# Tuning an antibody against a KTSC domain

The target is a KTSC domain protein from Clostridiaceae, possibly one domain of a longer chain. The binding site is largely helical, with hydrophobic and aromatic side chains set among basic and polar ones.

Target sequence: MKMINISTGNIVSIGYDESRKVLRVKLKNSTYEYNRVPKNILRDFLNDLNKTKFYNSIIRHFYSVHKVR

Starting antibody Fv: VH: QVQLQESGPGLVKPSETLSLTCTVSGGSSSLYIFSWIRQPPGKGLEWIGYITQDGNTKYNPSLKSRVTISVDTAKNQFSLNLNSVTAADTAVYYCARLSPSYDYSTKESKLSEVWGQGTPVTVSS VL: DIVMTQSPLSLPVTPGEPASMSCRSSQSLLFDDGYNFLDWYLQKPGQSPQLLIYLASYRASGVSDRFSGSGSGTNFTLKISRVEAEDVGVYYCMQSLQHPYTFGPGTKVDIK

Backbone model:
């Protein structure tokens, strides 16, 4: 999974696996993966001016999650 | 405008199954969390569980073996089944729908949550 | 389960004056990215609850800017800058960090 550096707030980088619809979010000390994230939600996330708020209000509320490592 | 209305029997006998339906009208968002919450008479709120737009459910462990939340997307209806009820299940039952709300003037996503009016359920012989 | 407590349980208020109430959690509600998963609800007499504040400090859609939330970790505050008669009811805090989601016992706000 290719990771893109974001470096905004506490989000370090994100990656997206289109075939699995899995969004990976790397924070300073942890990495999470979110299941069944549609591509339009990824687009909205990347375009939002406050990505950390979007992450916590939209991504973390509406998508199932597991911690990576 | 999203509106929610709970429906179902107001009286249920002990050991039977409580079945409630929440009917949704309005709403354009395909992204939501649909929850059931209950409030015993004169007491506080207890989270029962939720179902997401993709069918993932989470239930309060205190009710897990007895509770099922389901959706009928064709009818815009969300259902609660609670098996083997006792007097402790007497409460007002609420459904609620959490969804994003985009403000085009500020270009900001906010959360919006709409609740039904609640339906009282009494468990009694 | 995360236990939520609230103080005071009863809060008499005077219209036009500020009001403040507290919520505490038995575990930190701080997520790894610095956000707190603490929500505030108001249940007016005879009505269903309504969401006021999410993520400790963000107002839900349509909520007056007289309401503000603050705090972090295990200690949170809801403030009303200028109380109006329509603000009476029971205020609940709820944690949404981990399942099961749990509510506090409520702060009942009444006019003096």
């Amino acid at each position: 999974m290719k990771m893109i550096n974001i470096s905004t707030g506490n989000i370090v980088s994100i990656g997206y696996d289109e075939s699995r619809k899995v969004l990976r979010v790397k924070l300073k000390n942890s990495t999470y993966e979110y299941n069944r994230v549609p591509k339009n939600i990824l687009r909205d996330f990347l375009n939002d001016l406050n990505k950390t708020k979007f992450y916590n209000s939209i991504i973390r509320h509406f998508y199932s999650v597991h911690k990576v490592r | 405008q999203v509106q929610l209305q709970e429906s179902g029997p107001g009286l249920v006998k002990p050991s039977e199954t409580l079945s409630l339906t929440c009917t949704v009208s309005g709403g354009s968002s395909s992204l939501y969390i649909f929850s059931w919450i209950r409030q015993p008479p004169g007491k506080g709120l207890e989270w029962i569980g939720y179902i997401t737009q993709d069918g993932n459910t989470k239930y309060n462990p205190s009710l897990k073996s007895r509770v099922t939340i389901s959706v009928d997307t064709a009818k815009n209806q969300f259902s609660l089944n609670l098996n083997s009820v006792t007097a402790a299940d007497t409460a007002v039952y609420y459904c609620a729908r959490l969804s994003p709300s985009y403000d085009y003037s500020t270009k900001e996503s906010k959360l919006s949550e709409v609740w039904g009016q609640g339906t009282p359920v009494t468990v009694s012989s | 389960d995360i236990v939520m407590t609230q103080s005071p349980l009863s809060l008499p208020v005077t219209p036009g004056e500020p009001a403040s109430m507290s919520c505490r959690s038995s575990q930190s509600l701080l997520f790894d990215d610095g956000y707190n998963f603490l929500d505030w609800y108001l249940q007016k007499p005879g009505q269903s609850p309504q969401l006021l504040i999410y993520l400790a400090s963000y107002r839900a859609s349509g909520v007056s800017d007289r309401f503000s939330g603050s705090g972090s970790g295990t200690n949170f505050t809801l403030k009303i800058s200028r109380v109006e008669a329509e603000d009476v009811g029971v205020y609940y805090c709820m944690q949404s960090l981990q399942h099961p989601y749990t509510f506090g016992p409520g702060t009942k706000v009444d006019i003096k």

Numbering is sequential along each chain. Every structure and binding effect described here is predicted by computer rather than measured.

## 1. Heavy Q53V / light F37L

Heavy Gln53 hydrogen-bonds to the backbone of target Phe62, and light Phe37 rests against target Asn56 and Arg60. The variant is predicted to diminish binding.

Val53 makes no lasting contact, and Leu37 reaches only Arg60. Valine's side chain cannot hydrogen-bond and leucine covers less surface than phenylalanine, so either could be responsible.

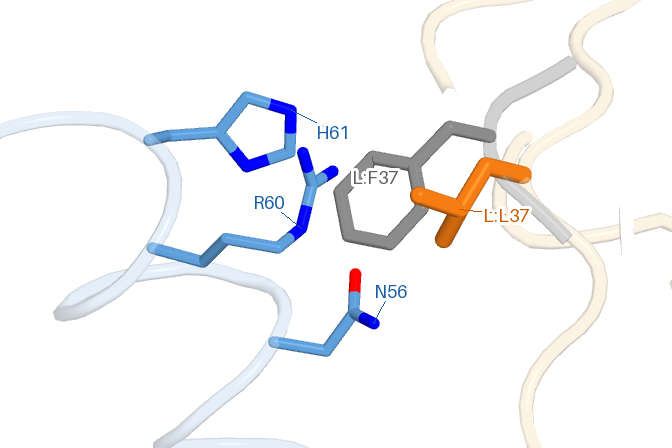
Light F37L beside target Asn56, Arg60 and His61, with the old side chain gray, the new one orange and target residues blue. These views use one predicted model apiece and draw its polar contacts as dashes; some don't hold up in repeat predictions, and the text doesn't count them.

## 2. Heavy L111R / light D33N

Heavy Leu111 touches target Ser57 and Phe62. Light Asp33 lies against target Leu27 and Tyr55, hydrogen-bonding to Asn56 and, through its backbone, Asn10. This pair scores below the starting design.

No reliable binding arrangement emerges. A charge beside Phe62 may be unwelcome, or the lost carboxylate may matter.

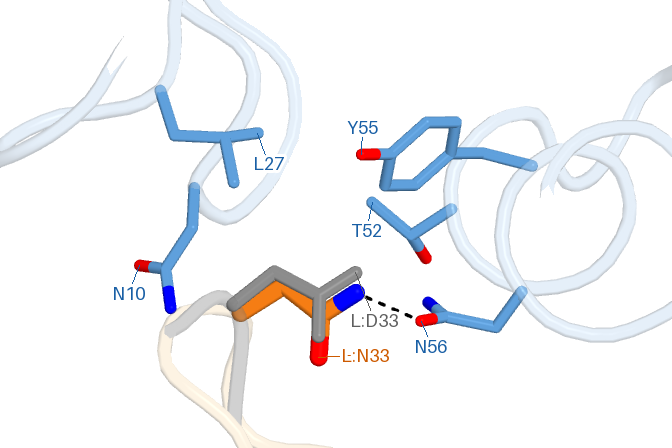
Light D33N with target Asn10, Leu27, Tyr55 and Asn56.

## 3. Heavy L31F / light F31M

Heavy Leu31 contacts target Phe62 and Tyr63, while light Phe31 nestles among target Leu27, Tyr32, Tyr55 and Arg60. The variant comes out behind in the prediction.

The antibody shifts: heavy Phe31 merely grazes target Asn40 and Ile41, and light Met31 retains only Arg60. Heavy Tyr32 finds new contacts, apparently too little compensation for disturbing both hydrophobic patches.

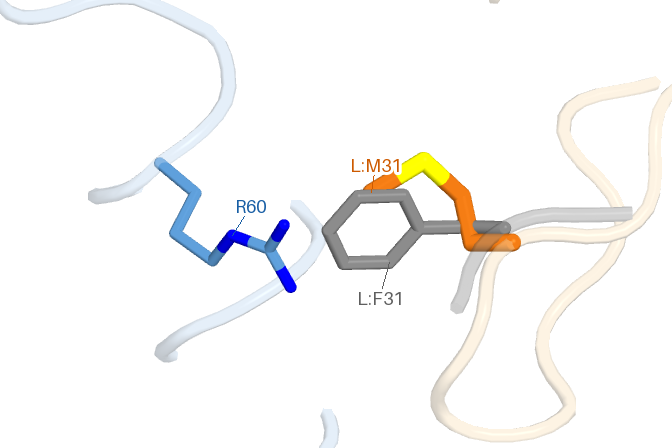
Light F31M near target Arg60, with the old binder superimposed on the new pose.

## 4. Light F37H

Histidine replaces the phenyl ring lying against target Asn56 and Arg60. The substitution is predicted to be tolerated, with little change, and the starting sequence remains the working design.

His37 hydrogen-bonds to both residues but no longer packs against Arg60. Polar gains may roughly offset lost packing.

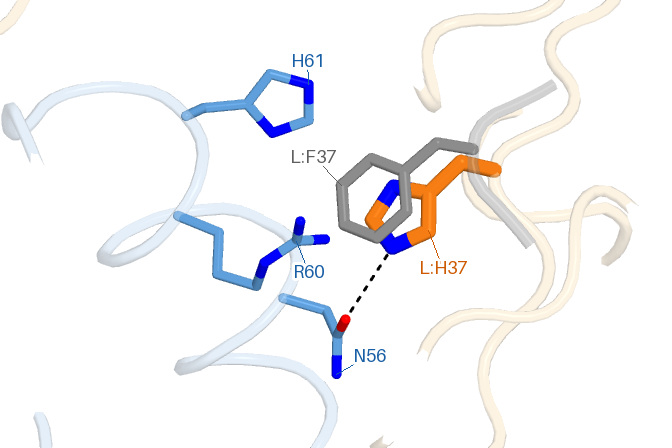
Light F37H beside target Asn56, Arg60 and His61.

## 5. Heavy I33R/D54N

Heavy Ile33 sits against target His61 and Phe62, and heavy Asp54 forms a salt bridge with target Arg36. The pair is predicted to be severely damaging.

The complex cannot be modelled with confidence. Adding a cation while removing an anion plausibly suits this basic surface poorly.

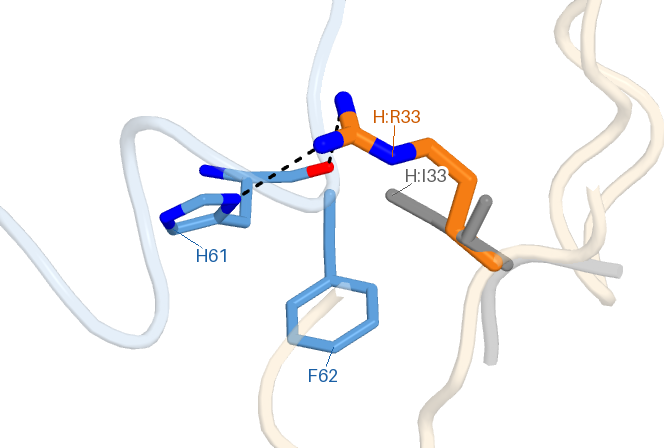
Heavy I33R next to target His61 and Phe62.

## 6. Heavy D54N/E108P

Heavy Asp54 and Glu108 form salt bridges with target Arg36 and Lys53, respectively. Replacing both is predicted to diminish binding.

The antibody's placement becomes uncertain. Neither new residue is charged, so weaker electrostatic attraction is a possible cause.

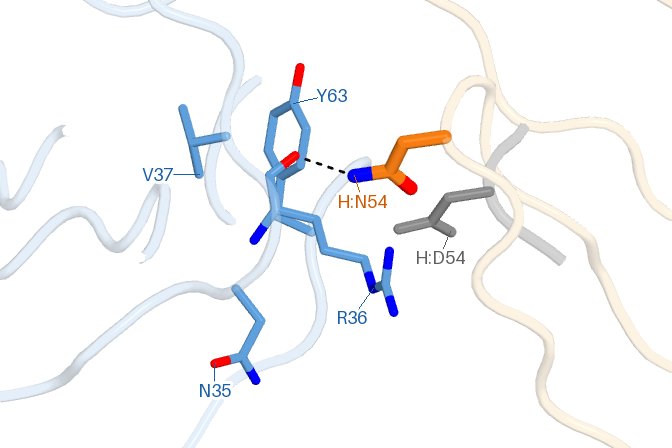
Heavy D54N with target Asn35, Arg36, Val37 and Tyr63.

## 7. Heavy N56D/E108P

Heavy Asn56 only brushes target Ser64, while heavy Glu108 pairs with target Lys53. This variant comes out ahead in the prediction and becomes the working design.

Asp56 forms a salt bridge with target Arg36 and hydrogen-bonds to Ser64, and Pro108 settles against target Ile58. Either may help. Since E108P also appears in the previous variant, the contrast suggests that negative charge near Arg36 is valuable.

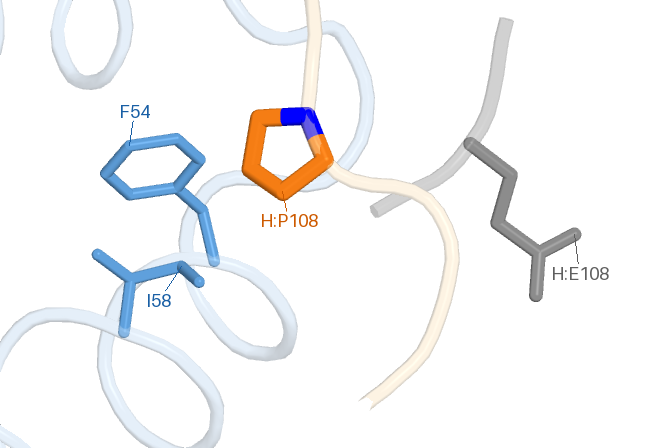
Heavy E108P near target Phe54 and Ile58, with the old binder superimposed on the new pose.

## 8. Light D33N

Light Asp33, which contacts target Asn10, Leu27, Tyr55 and Asn56, now changes alone. The variant scores far below the working design.

No dependable pose is found. Asparagine is nearly the same size as aspartate, which points to charge or hydrogen bonding: an acceptor oxygen becomes a donor group, possibly upsetting the bond to target Asn56.

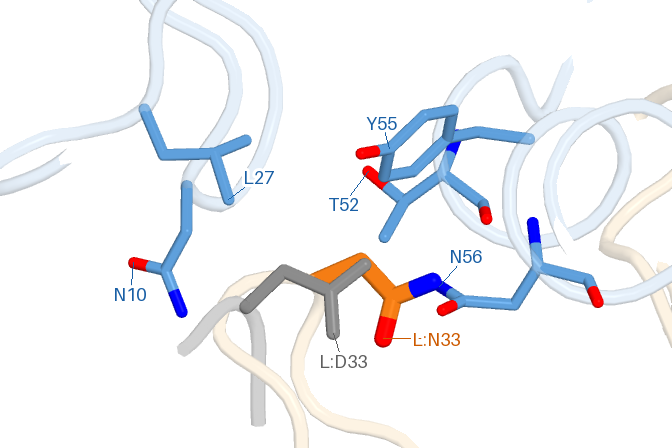
Light D33N overlaid on the earlier design's pose, with target Asn10, Leu27, Tyr55 and Asn56.

## 9. Heavy I33M

In the working design, heavy Ile33 leans on target Phe62. Methionine is predicted to diminish binding sharply.

The modelled complex is too uncertain to supply contacts. Both residues are hydrophobic, so isoleucine's compact, branched shape may be what counts, consistent with the earlier variant carrying a long arginine here.

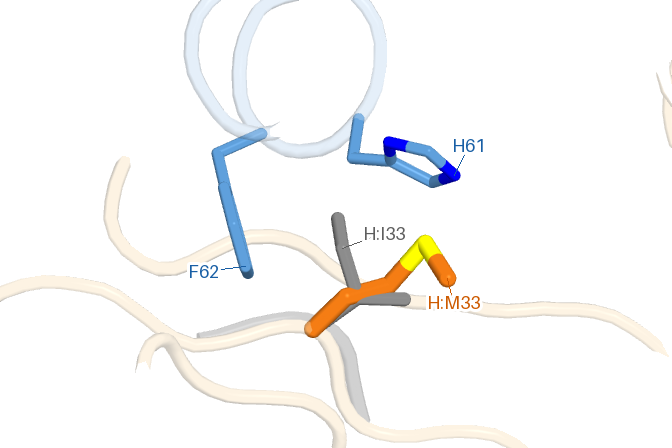
Heavy I33M beside target His61 and Phe62.

## 10. Light D33E

This substitution lengthens the acidic side chain lying among target Asn10, Leu27, Tyr55 and Asn56. It is predicted to boost binding and is carried forward.

Glu33 changes partners, forming a salt bridge with target Lys28 and a hydrogen bond with Asn29, while light Asp32 takes over the backbone bond to Asn10. Unlike asparagine, glutamate keeps the charge, and its extra reach probably brings the lysine within range.

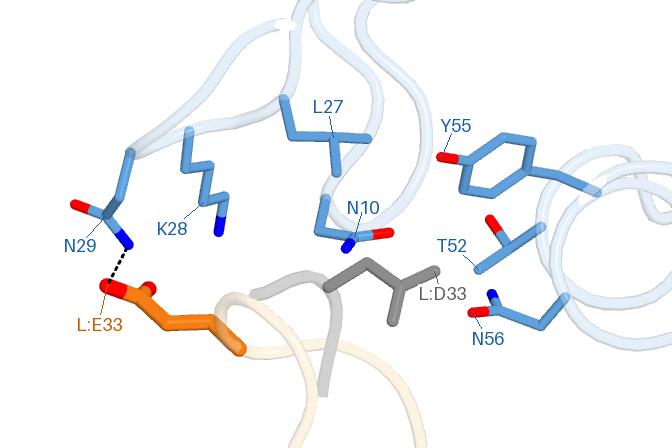
Light D33E with target Asn10, Leu27, Lys28, Asn29, Tyr55 and Asn56.

## 11. Heavy K107R

Heavy Lys107 makes a salt bridge with target Asp48. Arginine scores about level with the working design and is not kept.

Arg107 instead touches target Asp44 and hydrogen-bonds to the backbone of Asn47, seemingly an even trade.

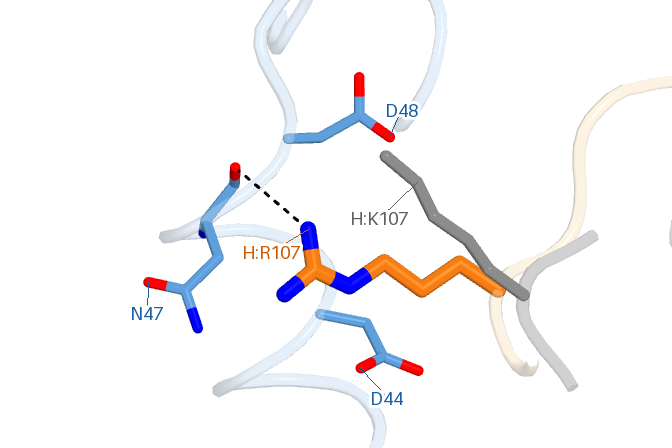
Heavy K107R near target Asp44, Asn47 and Asp48.

## 12. Light F31L/F37M

Light Phe31 contacts target Leu27, Tyr32, Tyr55 and Arg60, and light Phe37 now covers target Asn56, Arg60 and His61. The variant comes out far behind in the prediction.

It yields no trustworthy pose. Flat rings probably fit against Arg60 and its neighbors better than aliphatic chains do, although neither ring's loss is tested alone.

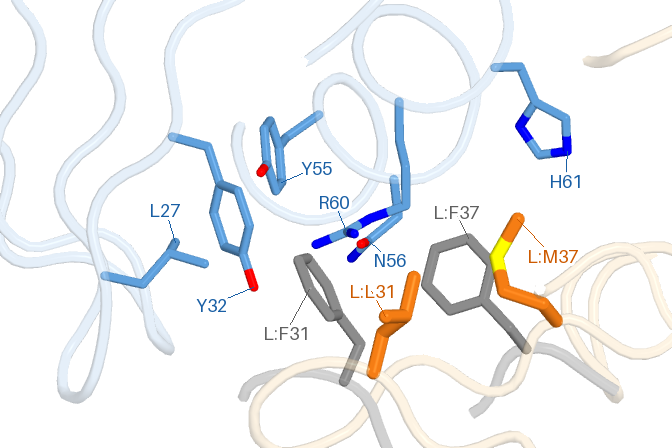
Light F31L/F37M among target Leu27, Tyr32, Tyr55, Asn56, Arg60 and His61.

## 13. Heavy S109T / light G34L

Heavy Ser109 now just skims target Lys53, and light Gly34 scarcely reaches target Asn10. Together the substitutions are predicted to be highly damaging.

Thr109 remains marginal, while Leu34 presses against target Asn10, Leu27, Tyr55 and Asn56. Light Asp32, however, loses its hydrogen bonds to target Asn29. Leucine may distort a loop that relies on glycine's flexibility, though threonine could share the blame. Added contact does not guarantee a better fit.

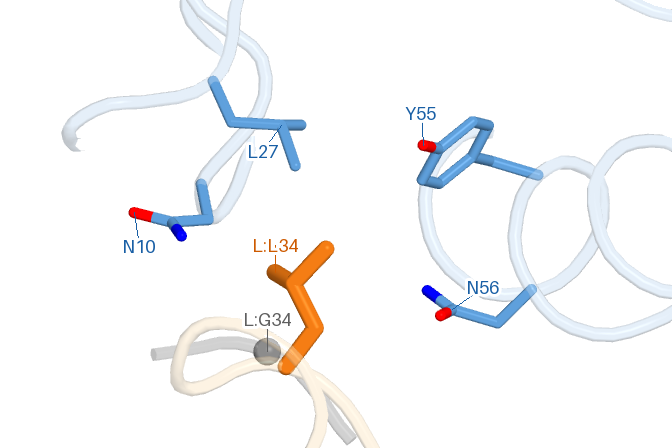
Light G34L with target Asn10, Leu27, Tyr55 and Asn56.

## 14. Heavy P100A

Heavy Pro100 lies against target Ile58 and Phe62. With alanine, the design scores far below its predecessor.

Ala100 retains only Phe62, and losses spread to the salt bridge between heavy Asp54 and target Arg36. Proline likely both fills space and holds its loop in shape.

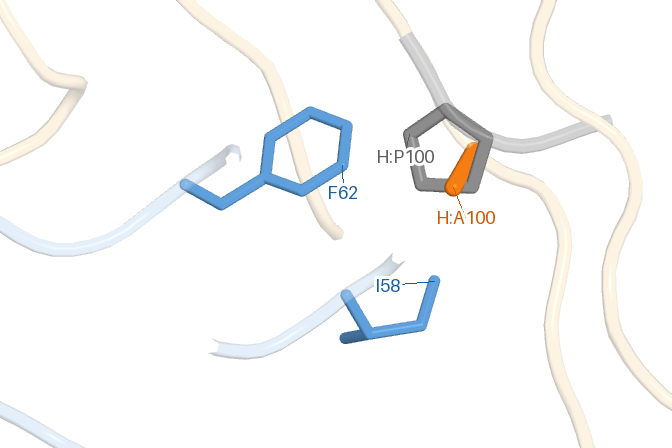
Heavy P100A beside target Ile58 and Phe62.

## 15. Light D32N/F37Y

Light Asp32 touches target Leu27 and hydrogen-bonds to Asn10, Asn29 and Ser30. Light Phe37 rests on target Asn56, Arg60 and His61. The pair is predicted to be advantageous and joins the working design.

Asn32 trades target Asn29 for a hydrogen bond to target Tyr32. Tyr37 both packs against and hydrogen-bonds to Asn56 and Arg60, perhaps combining the merits of phenylalanine and histidine, but its contribution is not isolated. The gain comes despite light Glu33 loosening from target Lys28 and Asn29, and heavy Asp54 losing its salt bridge.

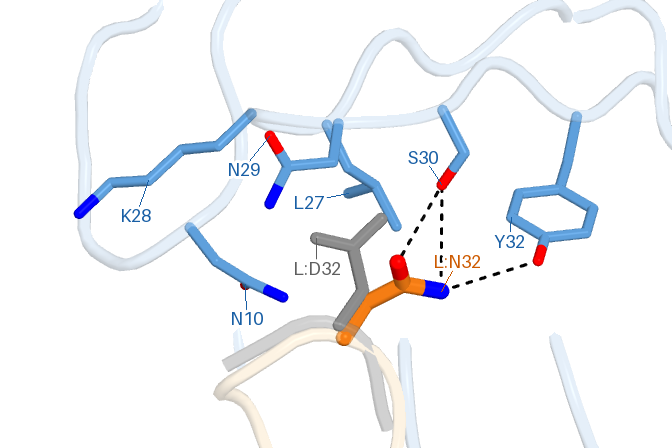
Light D32N with target Asn10, Leu27, Asn29, Ser30 and Tyr32.

## What this target wants from a binder

The best design carries heavy N56D/E108P and light D32N/D33E/F37Y, and comes out far ahead of the start in the prediction.

Final sequence: VH: QVQLQESGPGLVKPSETLSLTCTVSGGSSSLYIFSWIRQPPGKGLEWIGYITQDGDTKYNPSLKSRVTISVDTAKNQFSLNLNSVTAADTAVYYCARLSPSYDYSTKPSKLSEVWGQGTPVTVSS VL: DIVMTQSPLSLPVTPGEPASMSCRSSQSLLFNEGYNYLDWYLQKPGQSPQLLIYLASYRASGVSDRFSGSGSGTNFTLKISRVEAEDVGVYYCMQSLQHPYTFGPGTKVDIK

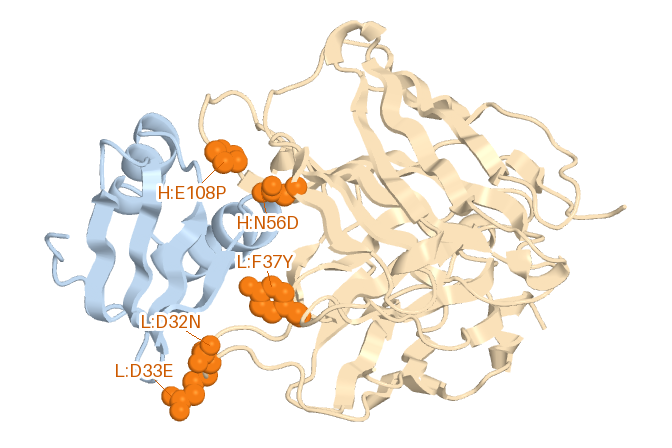
The final complex, with the target pale blue, the binder pale orange and side chains that differ from the start as orange spheres.

The predictions favor closely fitting hydrophobic side chains around target Phe54, Ile58, His61 and Phe62, supplied by heavy Leu31, Ile33, Leu98, Pro100, Pro108 and Leu111. The evidence is most direct for Ile33 and Pro100. Nearby, they favor acidic residues at heavy 54 and 56, facing target Arg36, while heavy 107 accepts lysine or arginine.

On the light chain, they favor aromatic rings at 31 and 37 beside target Arg60, with room for a hydrogen-bonding group at 37. Light 33 fares best as an acid, preferably glutamate, although the final contacts do not explain that preference.

The predictions argue against neutralizing light 33, placing a long side chain at heavy 33, or trimming heavy Pro100. More tentatively, since these changes come in pairs, they discourage arginine beside target Phe62, aliphatic replacements for the light chain's rings, and bulk at light Gly34.